# Nanobody replacements against an EF-hand domain-containing protein

The target was an EF-hand domain-containing protein from Boreoeutheria.

Target sequence: MDHSNIVSMFEMMDTSNKGTISFVQYREGLKTLGLLNEDEVLKDDGHAITLEKFRAEVCIRPASPQAFARKF

Starting nanobody, numbered sequentially rather than by an antibody scheme: QVQLQESGGGLVQAGGSLRLSCAASGTSFIPDNMGWYRQAPGKERELVAGISIGGTAKYADSVKSRFTISRDNAKNTVYLQMNSLKPEDTAVYYCAALERSGRISLYWGQGTQVTVSS

The two are predicted to dock like this:
């Protein structure tokens, strides 16, 4: 996993420079990286997502099967 | 698929100015957030400036007050006005764009060289 692209994605999502992104941005970021299964439901605990949390989740998640499978 | 094409790089004397442009094509949607990154030899790529579709801008501390990012949504183009250039601004400058079309996708241009001579 390219850590600089992960940071860049977060930075580009965080346009107000708050140091956080929304839950929606976080979920879609994981999907884009191939790290969230299409049917997986993430829990939204109401907290904004820090770069530290985003990076940590990217580091521990296996690539999803959908990232490599063709859809029929 | 979004294609990003940078232009406006070159050689300039310290204290001078350059204006970079980046045009996005290959999409029927206006790209969401756009920005500029730079990478000097031996260094990691770093954010220089970003701008939202609504015009909210952010800057790296090292370029604040000297650089101005802007965008023209009708042309899907982002600009970086670089004033008071220093040799340490020498780098390849990359355009970046987020596209939102059901997913968030991050796209990169090929880069344009900026060289600031002392």
């Amino acid at each position: 996993m390219d850590h600089s692209n992960i940071v860049s994605m977060f930075e580009m999502m965080d346009t107000s420079n708050k140091g956080t992104i929304s839950f929606v941005q976080y979920r879609e970021g994981l999907k884009t990286l191939g790290l969230l299964n299409e049917d997986e439901v993430l829990k939204d605990d109401g907290h904004a997502i820090t770069l530290e949390k985003f990076r940590a989740e990217v580091c521990i998640r296996p690539a999803s099967p959908q990232a490599f499978a063709r859809k029929f | 698929q979004v294609q990003l094409q940078e232009s406006g790089g070159g050689l300039v004397q310290a204290g001078g100015s350059l204006r970079l442009s980046c045009a996005a094509s290959g999409t029927s949607f206006i790209p969401d957030n756009m920005g500029w990154y730079r990478q000097a030899p031996g260094k990691e790529r770093e954010l220089v400036a970003g701008i939202s579709i609504g015009g909210t801008a952010k800057y790296a501390d090292s370029v604040k007050s000297r650089f101005t990012i802007s965008r023209d949504n009708a042309k899907n183009t982002v600009y970086l006005q670089m004033n008071s250039l220093k040799p340490e601004d020498t780098a390849v400058y990359y355009c970046a764009a987020l596209e939102r079309s059901g997913r968030i996708s991050l796209y990169w241009g090929q880069g344009t060289q900026v060289t600031v001579s002392s």

All structures and binding outcomes here were computed predictions, not measurements.

## Step 1: A96D + G102S

Against the target, A96D + G102S made for a worse predicted binder than the starting design, which remained the incumbent. In the binder's CDR3, A96 had rested against target M12, while G102 only grazed target E28. The variant could not be placed reliably. A carboxylate beside a nonpolar methionine was a plausible cost, though the two replacements were not separated.

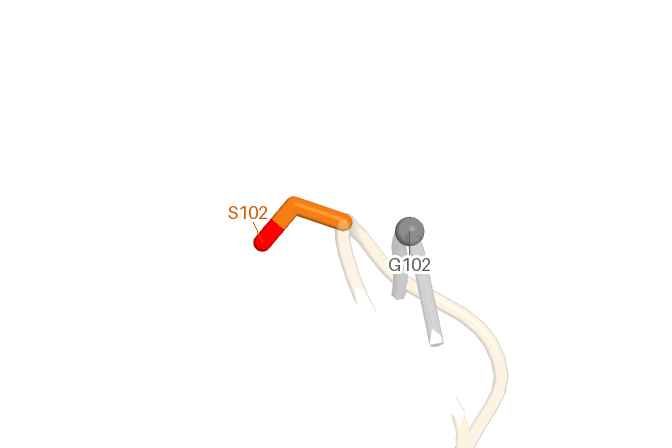
G102S overlaid on the earlier pose, with the old side chain gray and the new one orange; target residues, blue in close-ups, were too distant to draw. Throughout, dashed lines are the polar contacts of just the one model drawn; a bond that most other predictions lack is treated as absent in the text.

## Step 2: N33H + S52Y

Introducing N33H + S52Y gave a decline in predicted binding. N33 in CDR1 had hydrogen-bonded to the backbone of target M12 and lain against target M12 and T15, and S52 in CDR2 also met that threonine. No dependable complex emerged, perhaps because two aromatic rings crowded a site that had held small polar residues.

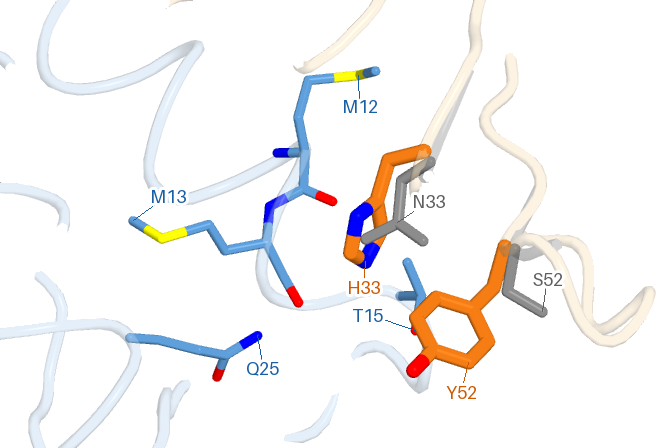
N33H + S52Y overlaid on the earlier pose, with target M12, M13, T15 and Q25.

## Step 3: S52L + A97R + R103K

S52L + A97R + R103K was evaluated, and the result was a looser predicted binder than the incumbent. S52 had contacted target T15. In CDR3, A97 had only brushed target M12, and R103 target E28, K31 and T32. The variant's binding mode was unresolved. Extra bulk at binder position 52 was again a suspect, as was the new charge at 97.

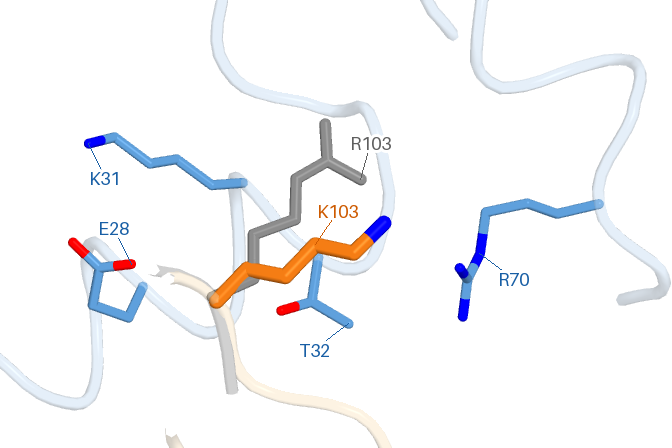
R103K with target E28, K31, T32 and R70.

## Step 4: N33T + R100L + I104V + L106F

The binder with N33T + R100L + I104V + L106F was predicted to underperform the incumbent. R100 had lacked a stable partner, but N33 had bonded to the target M12 backbone, I104 had met target E28 and T32, and L106 had rested on target S8 and M9. With several contact residues changed and no trustworthy pose, the loss could not be assigned to one replacement.

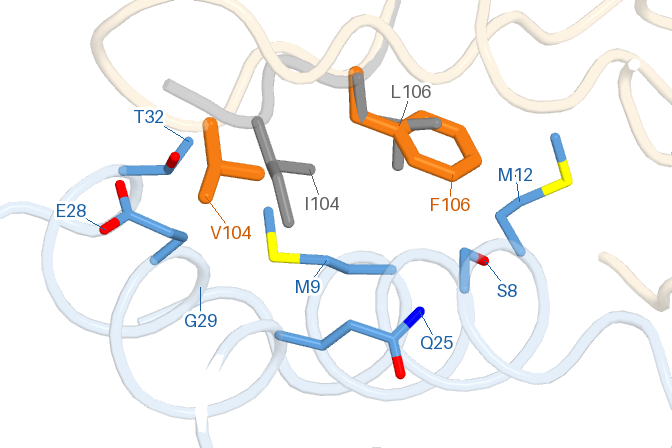
I104V + L106F overlaid on the earlier pose, with target S8, M9, M12, Q25, E28, G29 and T32.

## Step 5: R100E + S105T

When R100E + S105T was applied, the hold on the target was predicted to strengthen, and the variant became the incumbent. Where R100 had made no lasting contact, E100 hydrogen-bonded to target Q25, whose amide is a natural partner for a carboxylate. T105 lost the faint contact of S105 with target T32. Nearby, binder I104 gained packing against target M13 and Q25, and binder L106 against target M12. The new bond may have seated CDR3 more closely, although a contribution from S105T could not be excluded.

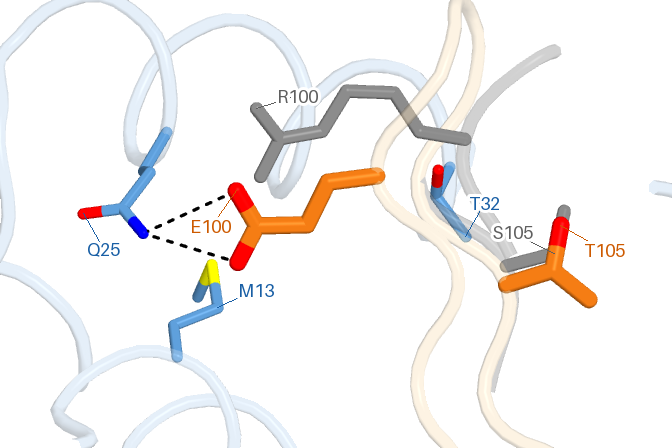
R100E + S105T with target M13, Q25 and T32.

## Step 6: F29L + R103P + I104T

Introducing F29L + R103P + I104T left predicted binding about the same, and the incumbent stayed. Position 29 in CDR1 had no consistent contact either way, and P103 only skimmed target T32. T104 gave up the packing of I104 against target M13 and Q25 but kept contact with target E28 and the backbone hydrogen bond to target T32. The extra hydrophobic contact therefore appeared dispensable here.

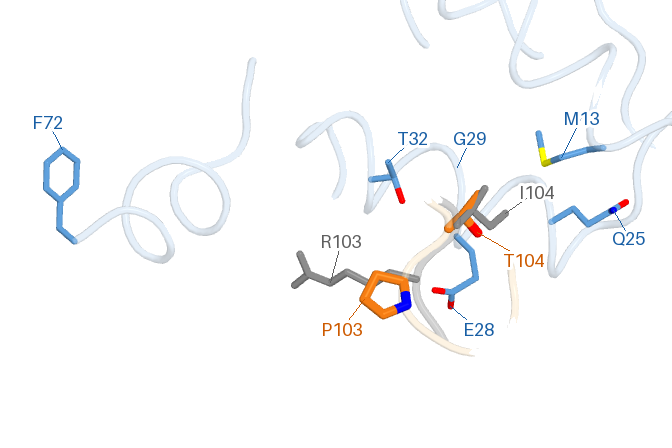
R103P + I104T with target M13, Q25, E28, G29, T32 and F72.

## Step 7: G35R + E100I + R103D

G35R + E100I + R103D made for a far worse predicted binder than the incumbent, with no credible placement on the target. G35 in CDR1 had lain just within reach of target M12, where a long, charged arginine might not fit. I100 could not reproduce the glutamate's bond to target Q25, and D103 put an acid near target E28. Any of these could have contributed.

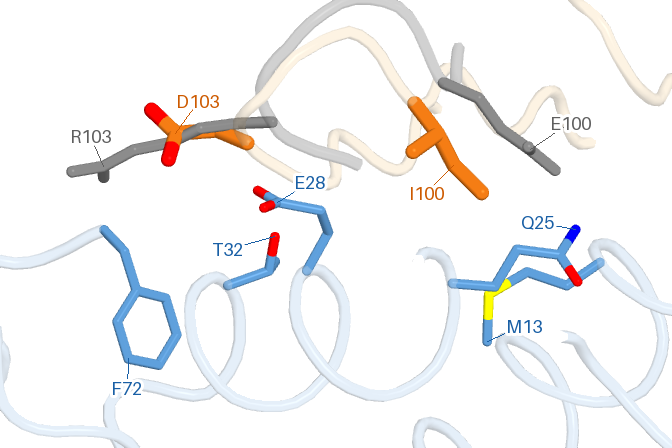
E100I + R103D overlaid on the earlier pose, with target M13, Q25, E28, T32 and F72.

## Step 8: E100L + I104V + L106F

With E100L + I104V + L106F came a large decline in predicted binding. Leucine removed the polar group that had bonded to target Q25. I104 had lain against target M13, Q25 and E28, and L106 against target S8 and M12, so the other replacements reshaped CDR3's packing surface. The pose was too uncertain to show whether the missing bond or the altered fit mattered more.

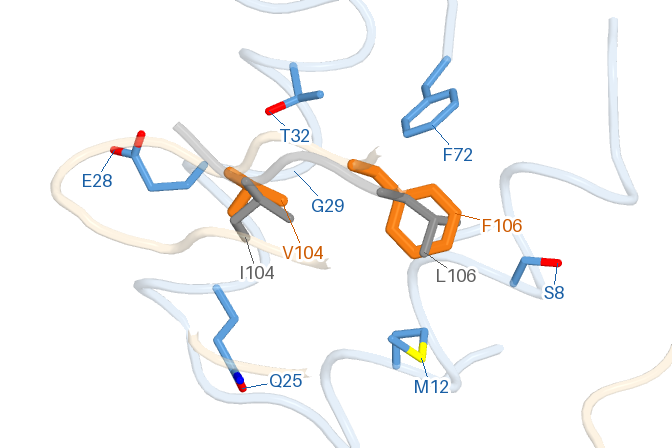
I104V + L106F with target S8, M12, Q25, E28, G29, T32 and F72.

## Step 9: N33T + M34W + I104T

The binder with N33T + M34W + I104T was predicted to outbind the incumbent and took its place. T33 kept the hydrogen bond to the target M12 backbone and the contact with target T15, and added packing against that methionine. Threonine offers both a hydroxyl and a methyl group, which may have suited this mixed surface. W34, like M34, hardly reached target M12, while T104 retained only its backbone bond to target T32. The contacts pointed toward T33, but its effect was not isolated.

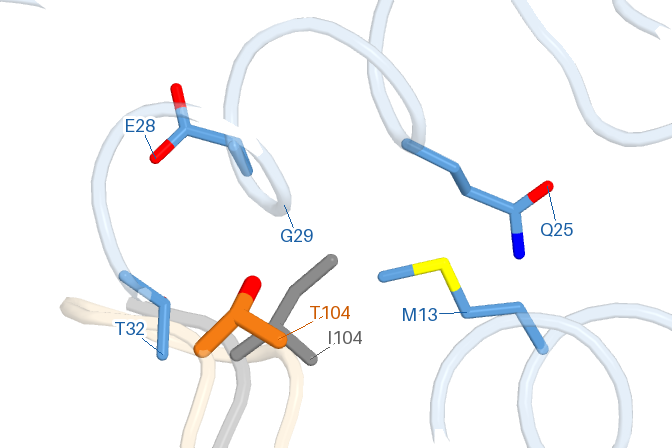
I104T with target M13, Q25, E28, G29 and T32.

## Step 10: F29L + P31F + E99S + R103P

Evaluation of F29L + P31F + E99S + R103P gave a tighter predicted binder, which became the incumbent. Binder positions 29 and 31 in CDR1 and 99 in CDR3 had no persistent target contact before or after. P103 actually lost a salt bridge that R103 had formed with target E38. The contacts did not explain the gain; altered loop shape or stiffness was one possibility.

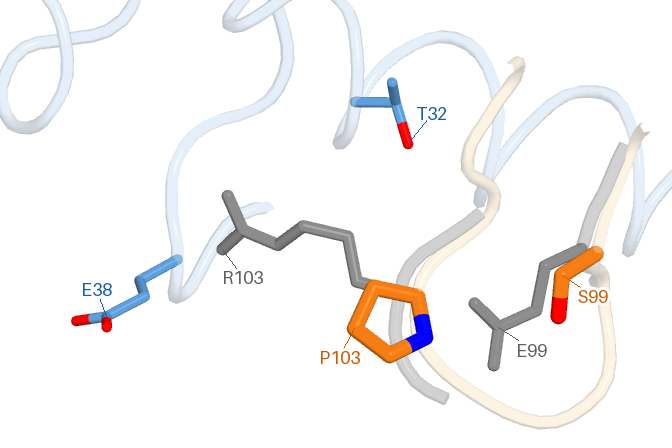
E99S + R103P with target T32 and E38.

## Step 11: T33V + G35I + L98Y

When T33V + G35I + L98Y was applied, predicted binding weakened sharply, and no reliable complex was obtained. All three sites had bordered target M12: T33 bonded to its backbone, G35 grazed it, and L98 in CDR3 pressed against it and target M13. Valine lacks threonine's hydroxyl, and the larger isoleucine and tyrosine may have taken space the methionines needed.

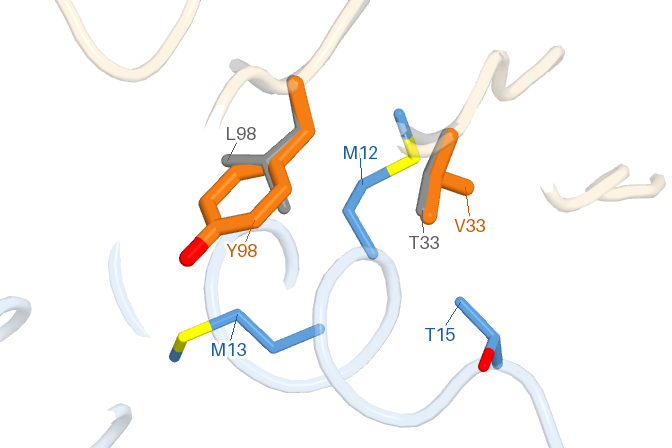
T33V + L98Y overlaid on the earlier pose, with target M12, M13 and T15.

## Step 12: T33D + A97R

Introducing T33D + A97R greatly lowered predicted binding and left the pose undetermined. T33 had bonded to and leaned on target M12, with A97 at that residue's edge. Aspartate supplies neither threonine's hydrogen-bond donor nor its methyl group, and two new charges near the methionine were probably unfavorable.

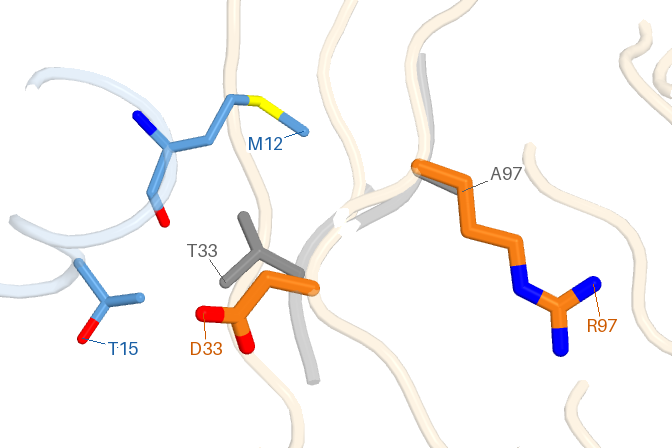
T33D + A97R overlaid on the earlier pose, with target M12 and T15.

## Step 13: K58Y + A96F + E100S + T104S

Against the target, K58Y + A96F + E100S + T104S made for a much poorer predicted binder, without a settled pose. K58 in CDR2 had hydrogen-bonded to the backbone of target E11 and D14 and touched target N17. Lysine's amine suits backbone carbonyls in a way tyrosine would struggle to copy. F96 may also have crowded target M12, and the smaller serines may have lost reach to target Q25 and E28.

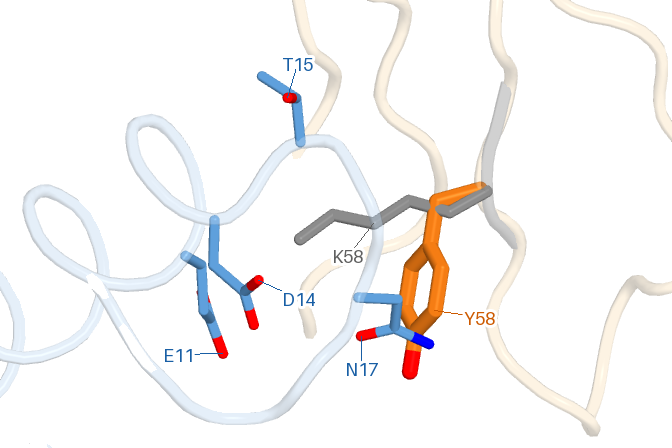
K58Y overlaid on the earlier pose, with target E11, D14, T15 and N17.

## Step 14: W34M + T104L

W34M + T104L brought no clear shift in predicted binding and was not carried forward. Binder position 34 stayed marginal to target M12. L104 kept the threonine's contacts with target E28 and T32 and added packing against target M9 and M13. As in step 6, hydrophobic contact here seemed to matter little, unless losing the tryptophan masked a benefit.

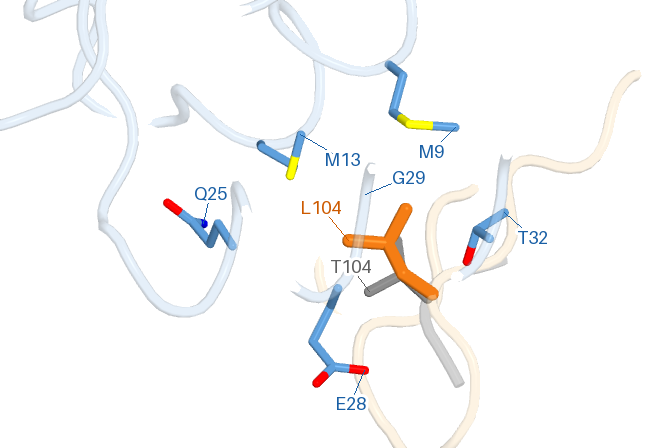
T104L with target M9, M13, Q25, E28, G29 and T32.

## Step 15: G35D + T56L + L106F

The binder with G35D + T56L + L106F was predicted to fall far short of the incumbent, and its placement was unreliable. L106 had fitted against target S8, M9 and M12, where a rigid ring may have been too large. D35 added charge near target M12, another plausible cost. T56 in CDR2 had made only glancing contact with target T15.

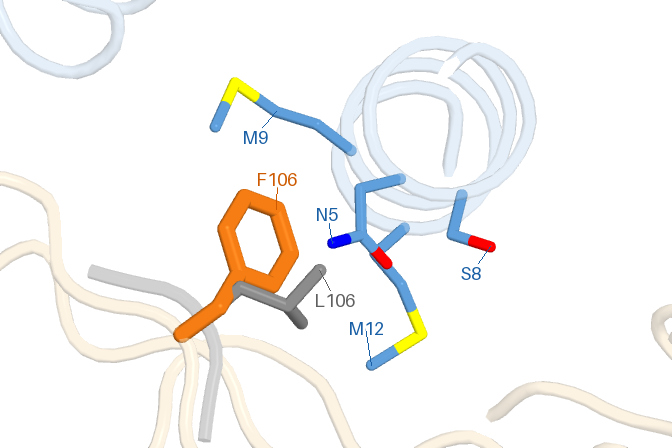
L106F overlaid on the earlier pose, with target N5, S8, M9 and M12.

## Step 16: L29F + W34M + E100R + T104V

L29F + W34M + E100R + T104V, once evaluated, gave a much looser predicted binder than the incumbent. Contacts at binder positions 29, 34 and 104 were unchanged, but R100 merely brushed target Q25, where E100 had bonded. Elsewhere, framework R45 lost its hydrogen bond to target S8, and binder A96 its packing against target M12. This suggested that the glutamate helped position the wider interface, though it was not replaced alone.

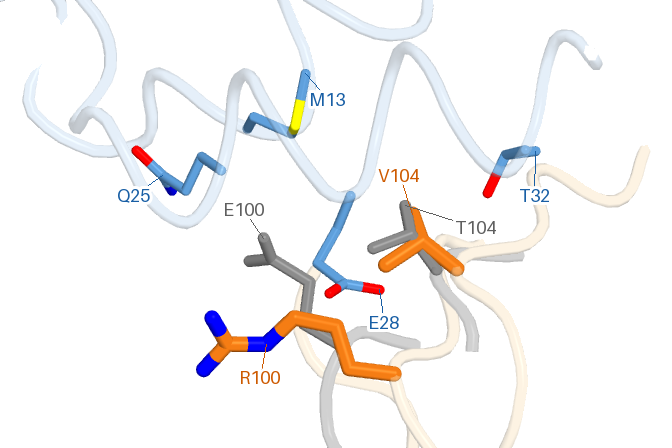
E100R + T104V with target M13, Q25, E28 and T32.

## Step 17: A96I + E100L + L106I

With A96I + E100L + L106I applied, binding was expected to weaken greatly, and no convincing pose was found. L100 lacked the carboxylate that had engaged target Q25. A96 and L106 had both flanked target M12, so added bulk at the first and different branching at the second may have spoiled that fit.

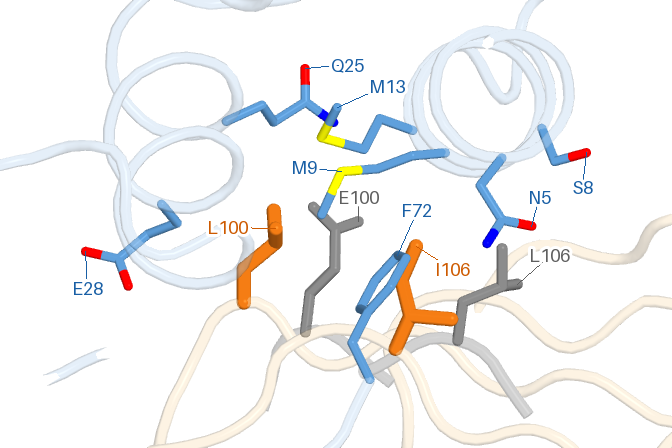
E100L + L106I with target N5, S8, M9, M13, Q25, E28 and F72.

## Step 18: L29Y + F31I + T33N + T104V

Introducing L29Y + F31I + T33N + T104V lowered predicted binding relative to the incumbent. Binder positions 29 and 31 still had no stable contacts. N33 kept the backbone bond to target M12 but lost the packing against it, while V104 gained contact with target M9 and M13. The result was consistent with a preference for T33, although the other replacements may have contributed.

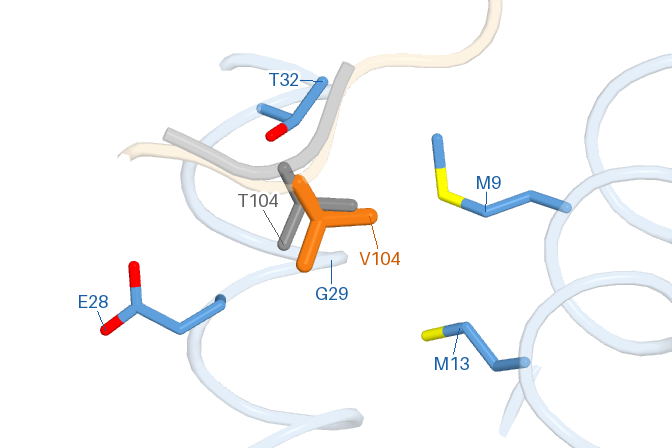
T104V with target M9, M13, E28, G29 and T32.

## The final design and what the predictions favored

The best design came from step 10 and carried F29L + P31F + N33T + M34W + E99S + R100E + R103P + I104T + S105T. Its predicted binding was far better than that of the start, with moderate confidence in the interface.

Final sequence: QVQLQESGGGLVQAGGSLRLSCAASGTSLIFDTWGWYRQAPGKERELVAGISIGGTAKYADSVKSRFTISRDNAKNTVYLQMNSLKPEDTAVYYCAALSESGPTTLYWGQGTQVTVSS

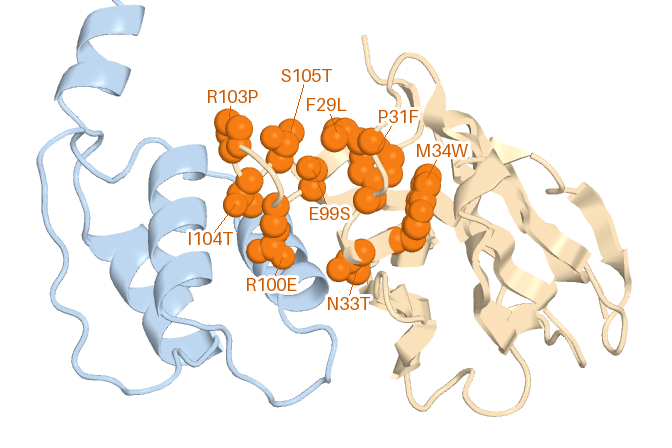
The final complex, with the target pale blue, the binder pale orange and side chains that differ from the start as orange spheres.

The predictions favored a close, uncharged fit around target M12, supplied by binder T33, Y37, A96, L98 and L106. This meant a small residue able to both bond and pack at 33, minimal side chains at 35 and 96, and leucines at 98 and 106. Around that core they favored polar anchors: binder E100 for target Q25, and binder K58 for the backbone of target E11 and D14, with a small S52 beside target T15. The framework contacts were never varied: Y37 bonded to target S8 and E11, R45 bonded to target S4, N5 and S8, and L47 and W108 lay against target E11 and S8, respectively.

Because replacements always came in groups, these preferences remained inferences. The predictions disfavored every variant that added bulk or charge at binder positions 35, 52, 96 or 97, or that replaced K58, L98, E100 or L106. Binder position 104 accommodated isoleucine, threonine or leucine with its backbone bond to target T32 intact, and extra hydrophobic packing there brought no evident predicted gain.